# Editing a nanobody against an avian MHC class I-like protein

The site on this target, an MHC class I-like antigen recognition-like domain-containing protein from Neognathae, poses a mixed chemical problem. Its helices expose aliphatic and aromatic side chains beside a run of carboxylates, with basic residues nearby. A binder has to cover the nonpolar surface while leaving each charge with either water or a suitable partner.

Target sequence: MHHPLFLLLVLLLPGTWADPEGSPIGSFTVRLLQISTFQNTSSVDTEGLGLLEDIELGALDKRTWNIHFYQPWVRPALPRSDWDTIENMIKIYLQKFSHLINDGASERDVPYPFVVQCVAGCELYPNRTSRAFAYVGYNGQDFLSYDVDLGKWILYEDTDLARYVQATLQNYTAFSELVQVLFNDTCVDDMELLLQYGKAALARREPPVATVFARAPGPAQLLLVCRVTGFYPRPISALPSSPFIPKPR

Starting nanobody (VHH, 122 residues): QVQLQESGGGLVQAGGSLRLSCAASGNSISKSRAGWYRQAPGKERELVAGISGSGRIRYADSVKGRFTISRDNAKNTVYLQMNSLKPEDTAVYYCAVVDLRNIKDFGDLFYWGQGTQVTVSS

Folding the sequences together gives this model.
Amino acid sequence: MHHPLFLLLVLLLPGTWADPEGSPIGSFTVRLLQISTFQNTSSVDTEGLGLLEDIELGALDKRTWNIHFYQPWVRPALPRSDWDTIENMIKIYLQKFSHLINDGASERDVPYPFVVQCVAGCELYPNRTSRAFAYVGYNGQDFLSYDVDLGKWILYEDTDLARYVQATLQNYTAFSELVQVLFNDTCVDDMELLLQYGKAALARREPPVATVFARAPGPAQLLLVCRVTGFYPRPISALPSSPFIPKPR
Amino acid sequence: QVQLQESGGGLVQAGGSLRLSCAASGNSISKSRAGWYRQAPGKERELVAGISGSGRIRYADSVKGRFTISRDNAKNTVYLQMNSLKPEDTAVYYCAVVDLRNIKDFGDLFYWGQGTQVTVSS
Repeated sequence: MHHPLFLLLVLLLPGTWADPEGSPIGSFTVRLLQISTFQNTSSVDTEGLGLLEDIELGALDKRTWNIHFYQPWVRPALPRSDWDTIENMIKIYLQKFSHLINDGASERDVPYPFVVQCVAGCELYPNRTSRAFAYVGYNGQDFLSYDVDLGKWILYEDTDLARYVQATLQNYTAFSELVQVLFNDTCVDDMELLLQYGKAALARREPPVATVFARAPGPAQLLLVCRVTGFYPRPISALPSSPFIPKPR
Repeated sequence: QVQLQESGGGLVQAGGSLRLSCAASGNSISKSRAGWYRQAPGKERELVAGISGSGRIRYADSVKGRFTISRDNAKNTVYLQMNSLKPEDTAVYYCAVVDLRNIKDFGDLFYWGQGTQVTVSS
């Protein structure tokens, strides 16, 4: 076991910002983004994207759930067998994820269609300490988070579906313990390899970077990509507080 | 396949020390993520200390500075040195190893030992 990278993907990029005045040595963040659209119990469409800062590393093929790499340096960062393991884990996860959400919707009479968004990843700081995170959104609202250090799923909203999913995940100790291992240990190790292999690509970009992907129901769907680049001292306070479906600027 | 055997538990006075050992057989665990977990009566199992395949170490906040995890690859063994023990450290301690290869379900990726009781008297 070496380097699983893309276990959970969410379409939203919560901003971790480098302020040029405050941080000459920046932190680095890997984000795995997932958006799953549930049309009915048998029709779930999942999109997935992996990011290192603002660099799109790869995406899930919607048909196969294999990884399509966007950067030529990402695939060589890990052995073929490690990518096979990651892809296998993604497939197992997405099958169980879909089953869990459909069961909760049935148990609580939640109407279709709806959208679930996940973001998970890790942040590596200059002093070599790290932080892991995992968040779940539902129809653009904060739904759950996972406190990786405590091993606890925390409600953002108090609905019947959220309580059902929280209770189910809290009882699924194998999955909760896996999330701790992957995002506290494996994600950080993989990021260090990605930073090594992607050194040239990272040197060409300007931090901080905020990429925002919004999906709103209604007459218009808005994909918003907000990029705050470079050494600009401009504050990032205009980004939304929610990691899911952020408001346009 | 990996089998894990814990040892070194027992009864100890507050402020004392114990060293737990987790001997692995069947496969080498030198490149595997290993950890010590504990479960007190009526509580959920929690991570105490972990050591990754690359040697990255993490501790629960409640044990930082008092507990030390280490690995001896020649003996295929993981250790937990527990110093300055407190009554709230009383629990069954379990060793675990993670293997992500060829899994069919997430329950299959953890290999657990039988557990060893640690009791800290006040």

All structures here are computed models, and the effects on binding are predicted from them rather than measured. Numbering is sequential along each chain and follows no antibody scheme.

At the start, the binder's CDR3 loop lies across target Met89, Ile92, Tyr93, Phe175, Leu178 and Val181. Binder arginines in CDR1, CDR2 and the framework reach target Glu177, Asp185, Asp189 and Glu192.

## Trial 1: D105Y+G107I

Predicted affinity for the target after D105Y+G107I is reduced. In CDR3, Asp105 forms a salt bridge with target Lys96, whereas tyrosine only grazes target Ile92. Binder Gly107 brushes target Ala174, and isoleucine finds no lasting partner. The lost charge pair is a plausible cause, though the edits are not separated. The starting design stays.

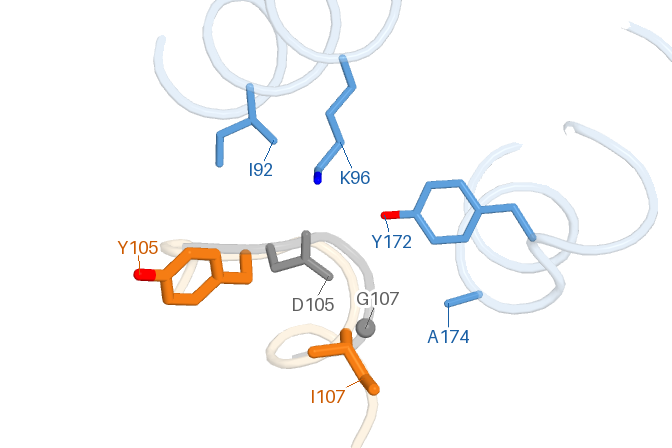
D105Y+G107I, with old side chains in gray, new ones in orange, and target Ile92, Lys96, Tyr172 and Ala174 in blue. Throughout, dashed lines are the polar contacts of just the one model drawn; the text goes by what most predictions agree on, which may be fewer bonds.

## Trial 2: K31N+R33E

K31N+R33E leaves the binder's modelled hold on the target about as it was. CDR1 position 31 stays out of steady contact with either residue. Binder Glu33 still rests against target Val181, but trades arginine's salt bridge with Asp185 for a hydrogen bond to Thr186 and sits near the like charge of Asp189. Binder Ser54 gains a backbone hydrogen bond to that same Asp189. Gains and losses may cancel, and neither edit is kept.

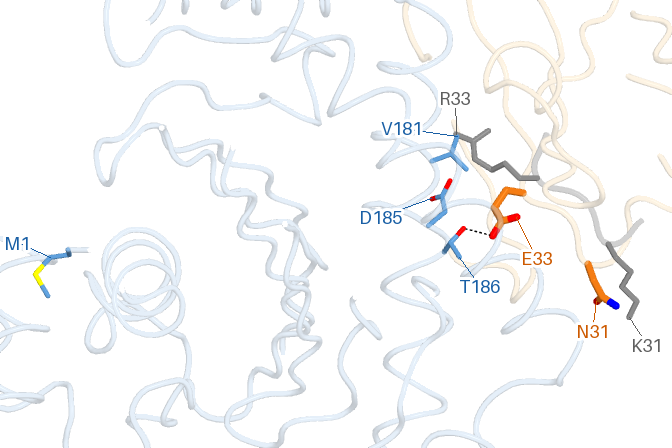
K31N+R33E, with target Val181, Asp185 and Thr186.

## Trial 3: R33N+F110R

With R33N+F110R assessed, the binder is predicted to underperform the starting design. Binder Asn33 loses the salt bridge to target Asp185 and only skims the helix. In CDR3, Phe110 covers target Glu177, Leu178 and Val181, while arginine there only pairs with Glu177. Binder Arg45 loses its own bridge to that glutamate, and binder Arg58 and Ile103 shed some packing. The new charge pair thus seems to replace an old one at the cost of nonpolar contact. Both edits are dropped.

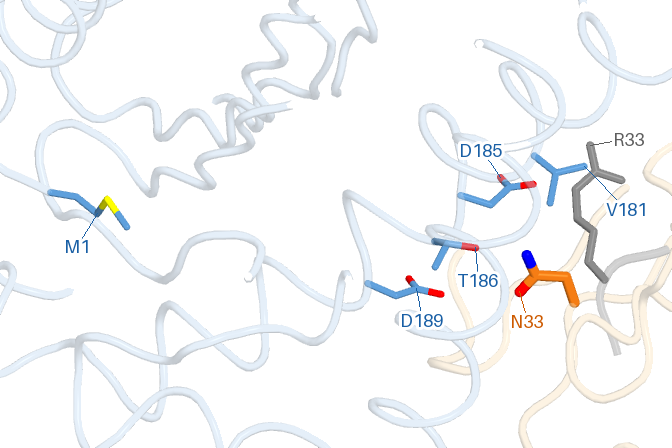
R33N, with target Val181, Asp185, Thr186 and Asp189.

## Trial 4: S32L

Carrying S32L, the binder is predicted to bind better than the starting design. Neither serine nor leucine at this CDR1 position touches the target consistently, so the contacts do not explain the gain. An effect on loop shape is one possibility. This becomes the best design so far.

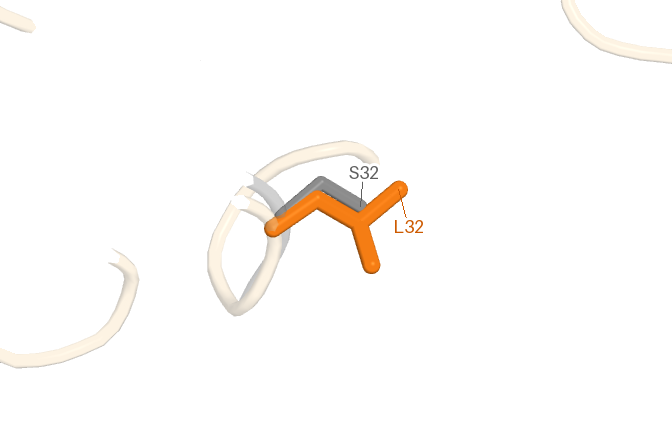
S32L, with no target residue near enough to draw.

## Trial 5: F106L

Computed affinity after F106L falls below that of the best design so far. In CDR3, Phe106 nestles among target Ile92, Tyr93, Lys96, Tyr172, Phe175 and Leu178. Leucine keeps much of this packing but no longer reaches Lys96 or Tyr172. Hydrophobicity alone appears insufficient, and the broad aromatic ring probably fills the patch better. Phe106 stays.

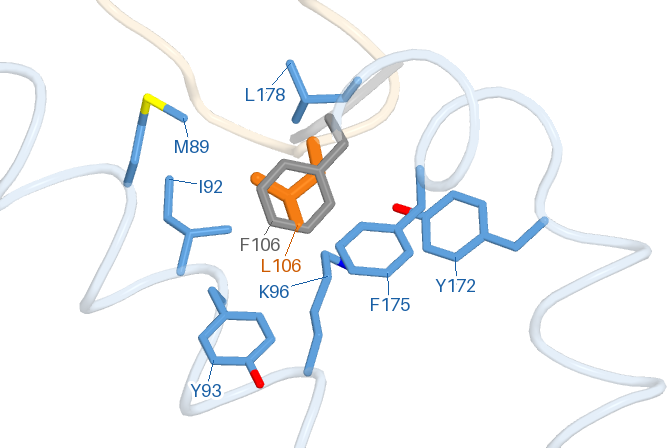
F106L, with target Met89, Ile92, Tyr93, Lys96, Tyr172, Phe175 and Leu178.

## Trial 6: R33I+F106N

R33I+F106N leaves the predicted hold far looser than that of the best design so far. Binder Ile33 still meets target Val181, while the salt bridge to target Asp185 passes to binder Arg58, which releases target Ser130. Small, polar Asn106 keeps none of the ring's contacts, and binder Ile103 lets go of target Asn88 and Met89. Given trial 5, losing the ring is the likelier cause, but the pair cannot establish that. Neither edit is kept.

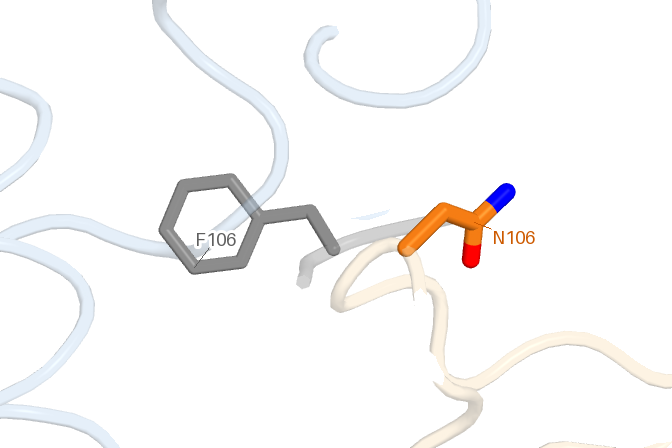
F106N, with the old binder laid onto the new pose and no target residue near enough to draw.

## Trial 7: F106T

On assessment, the F106T binder is expected to underperform the best design so far. Threonine makes no lasting contact with the patch that phenylalanine covers, and binder Ile103 again loses its backbone hydrogen bond to target Asn88. This suggests that the ring also helps seat the neighbouring stretch of CDR3. The edit is dropped.

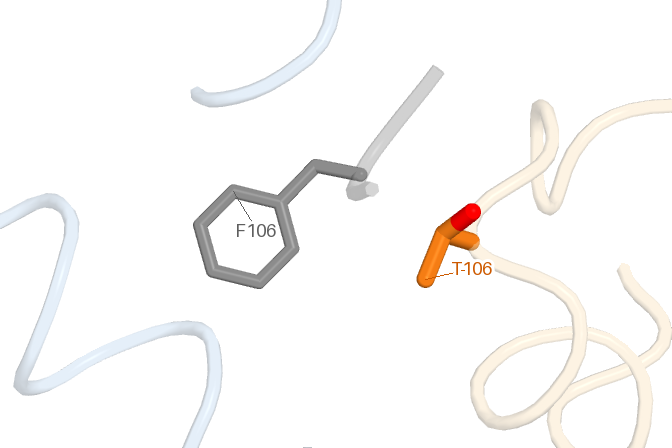
F106T, with the old binder overlaid on the new pose and no target residue within drawing range.

## Trial 8: R58Y

Carrying R58Y, the binder is predicted to bind worse than the best design so far. In that design's model, CDR2 Arg58 hydrogen-bonds to target Ser130 and Asn184 and forms a salt bridge with target Asp149. Tyrosine merely grazes Asp149. A neutral ring with one hydroxyl probably cannot replace arginine's charge and several hydrogen-bond donors. Arg58 stays.

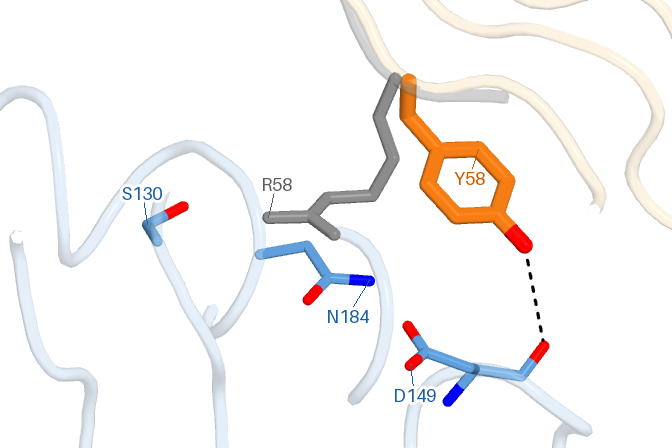
R58Y, with target Ser130, Asp149 and Asn184.

## Trial 9: R33V

Predicted affinity after R33V is improved over the best design so far. Valine gives up the CDR1 salt bridge but fits against target Val181 and Asp185. Binder Arg58 now pairs with that aspartate, and binder Gly53 and Ser54 gain backbone hydrogen bonds to target Asp189. In exchange, binder Arg56 loses its bridge to Asp189, and Arg58 its hydrogen bond to target Ser130.

A compact nonpolar residue may let CDR2 settle more favorably on the helix. Asparagine and isoleucine appear here only alongside other edits, so their own effects are unknown. R33V is carried forward with S32L.

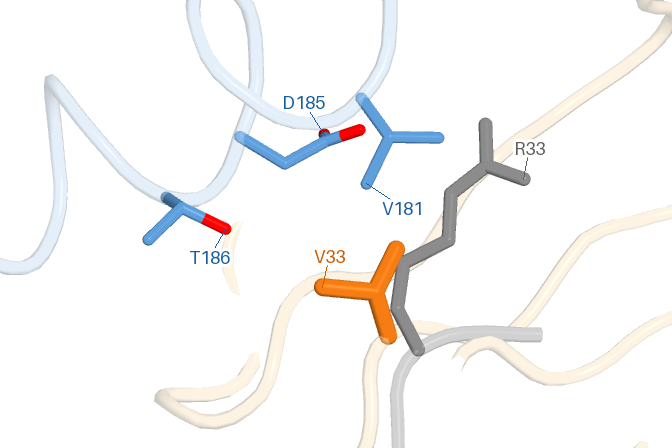
R33V, with target Val181, Asp185 and Thr186.

## Trial 10: G107D

G107D leaves the computed hold about level with the best design so far. Glycine at this CDR3 position brushes target Ala174, and aspartate only skims target Tyr172 and Ala174. The carboxylate appears to find neither a partner nor an obstacle. Gly107 stays.

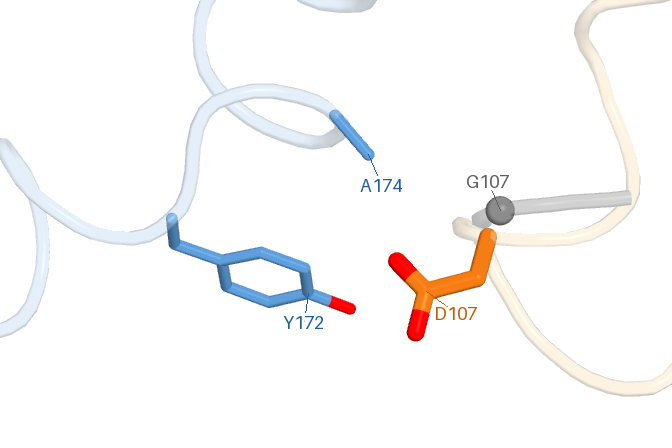
G107D, with target Tyr172 and Ala174.

## Trial 11: R56K

Assessed with R56K, the binder is predicted to underperform the best design so far. CDR2 Arg56 lies against target Val188, pairs with Glu192 and hydrogen-bonds to the backbone of target Arg128, despite their like charges. Lysine keeps the packing and salt bridge but loses that hydrogen bond. Binder Ser52 and Gly53 also lose contacts with target Asp185 and Asp189, respectively. The guanidinium group seems to supply more than charge, and Arg56 stays.

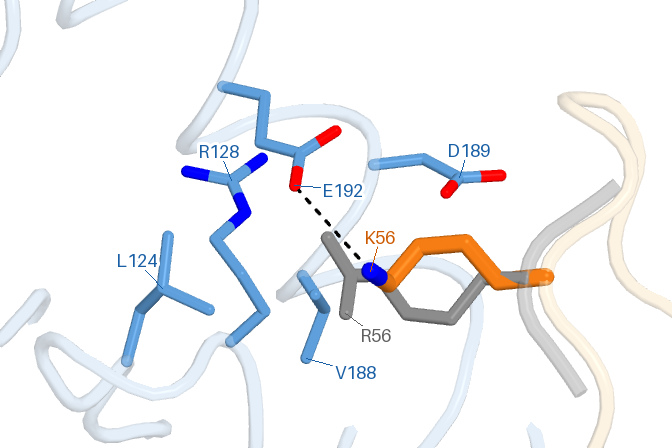
R56K, with target Leu124, Arg128, Val188, Asp189 and Glu192.

## Trial 12: R56D

Carrying R56D, the binder is expected to bind far worse than the best design so far. Aspartate gains a salt bridge with target Arg128, but gives up arginine's contacts and sits near target Asp189 and Glu192. Repulsion from these carboxylates, together with the lost contacts, probably outweighs the new pair. The edit is dropped.

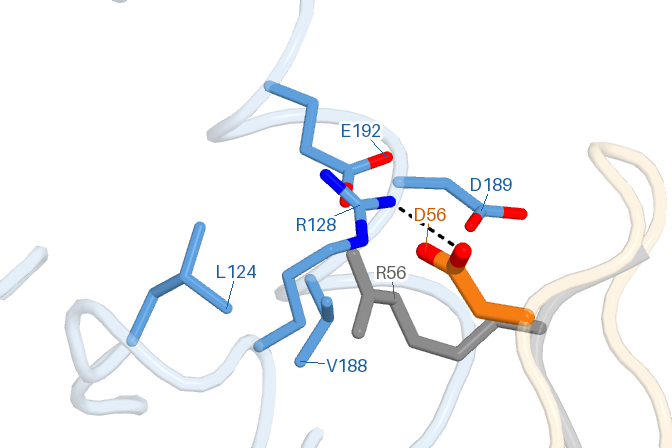
R56D, with target Leu124, Arg128, Val188, Asp189 and Glu192.

## Trial 13: R56P+D105E

Modelled affinity after R56P+D105E is greatly reduced from the best design so far. Binder Glu105 preserves aspartate's salt bridge to target Lys96 and hydrogen bond to Tyr172. Binder Pro56, however, only grazes target Asp189 and Glu192. The pose shifts, binder Ser52 leaves target Asp185, and Gly53 and Ser54 lose their backbone bonds to target Asp189. The contacts point to proline disrupting CDR2, though neither edit is isolated. Both are dropped.

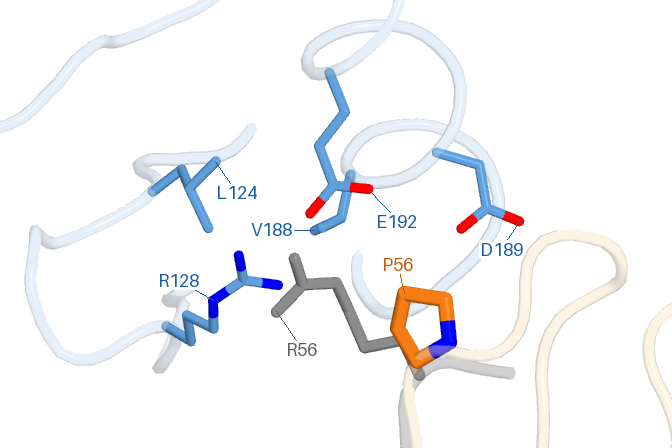
R56P, with target Leu124, Arg128, Val188, Asp189 and Glu192.

## Trial 14: R58E

R58E leaves the predicted hold far looser than that of the best design so far. Binder Arg58 lies along target Asn184 and Asp185 and pairs with the latter. Glutamate instead puts a negative charge beside Asp185, and binder Ser52 loses its packing there. Turning attraction into repulsion may explain why the loss is large. Arg58 stays.

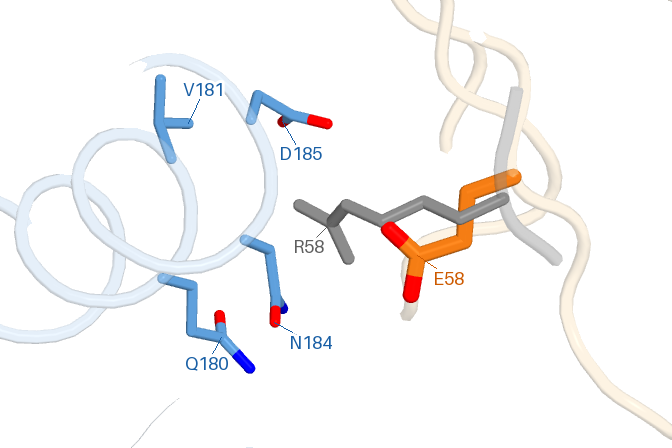
R58E, with target Gln180, Val181, Asn184 and Asp185.

## Trial 15: S54R+I103P

With S54R+I103P assessed, the binder is predicted to outperform the best design so far. In CDR2, Arg54 loses serine's side-chain hydrogen bond to target Asp189 but keeps the backbone one. It also lies against target Asp189 and Leu193 and forms a salt bridge with Glu192. In CDR3, Pro103 retains isoleucine's packing with target Met89 and Ile92 but loses the contacts with Asn88.

Another cation suits this acidic stretch, and proline may stiffen its loop, but the credit cannot be divided. Both edits are carried forward.

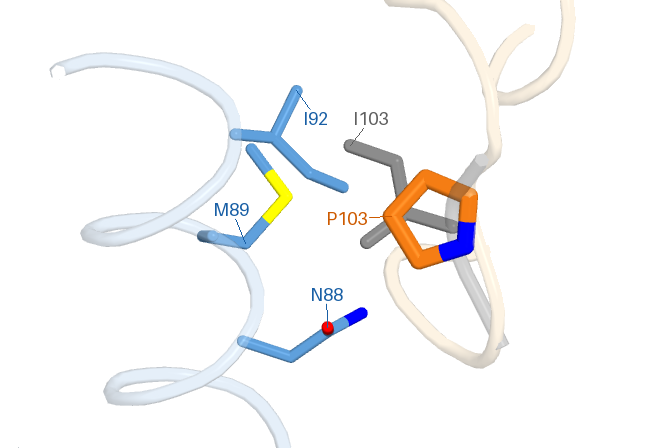
I103P, with target Asn88, Met89 and Ile92.

## Trial 16: R56K+R101Y

Carrying R56K+R101Y, the binder is predicted to bind worse than the best design so far. This time binder Lys56 keeps the contacts with target Val188 and the Arg128 backbone, but loses the salt bridge to Glu192. In CDR3, Arg101 only brushes target Thr85, while tyrosine hydrogen-bonds to target Asp82. Trial 11 makes lysine the likelier cause, although the missing contact differs. Neither edit is kept.

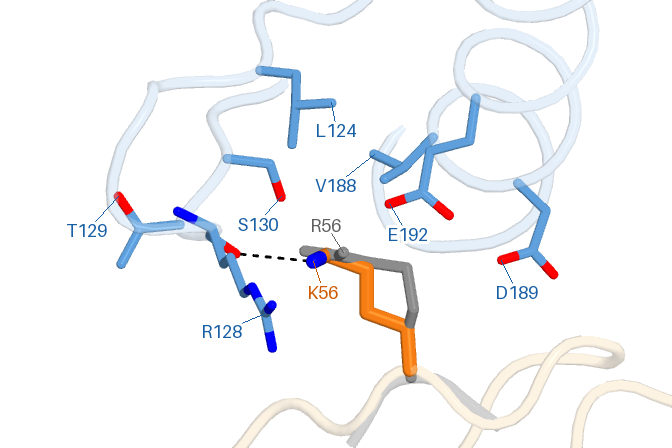
R56K, with target Arg128, Ser130, Val188, Asp189 and Glu192.

## The resulting design

The best design overall carries S32L+R33V+S54R+I103P. It is predicted to bind far better than the start, and its interface is modelled with confidence.

Final sequence: QVQLQESGGGLVQAGGSLRLSCAASGNSISKLVAGWYRQAPGKERELVAGISGRGRIRYADSVKGRFTISRDNAKNTVYLQMNSLKPEDTAVYYCAVVDLRNPKDFGDLFYWGQGTQVTVSS

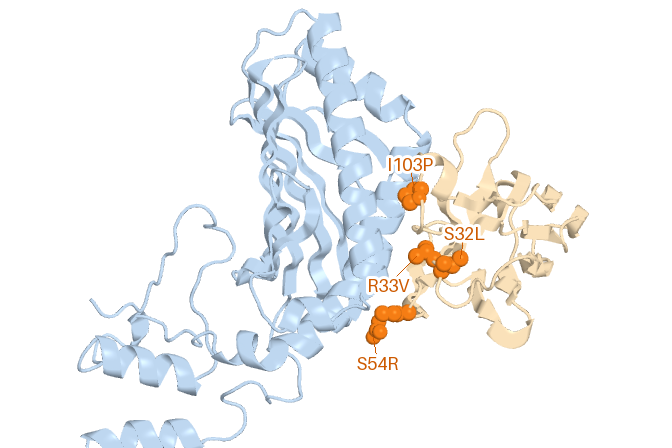
The whole final complex, with the target in pale blue, the binder in pale orange and side chains that differ from the start as orange spheres.

## What this target wants from a binder

Over the target's nonpolar patch, the predictions favor a large aromatic side chain at binder position 106. In the final model, binder Val98, Leu100, Pro103, Leu109 and Phe110 extend that hydrophobic cover. Alongside it, binder Asp105 pairs with target Lys96, and binder Arg45 with target Glu177.

Along the acidic helix, they favor arginines at binder positions 56 and 58, facing target Glu192 and Asp185, with the CDR2 backbone bonded to target Asp189. Binder Arg54 is favored together with Pro103. In CDR1, they prefer compact valine to arginine at 33, and leucine to serine at 32 for reasons the contacts do not show.

The predictions disfavor smaller or polar residues at binder position 106 and, strongly, acids at 56 or 58. Even lysine at 56 or tyrosine at 58 falls short. Proline at 56, tyrosine at 105 and arginine at 110 also call for caution, though each is seen only in a pair of edits.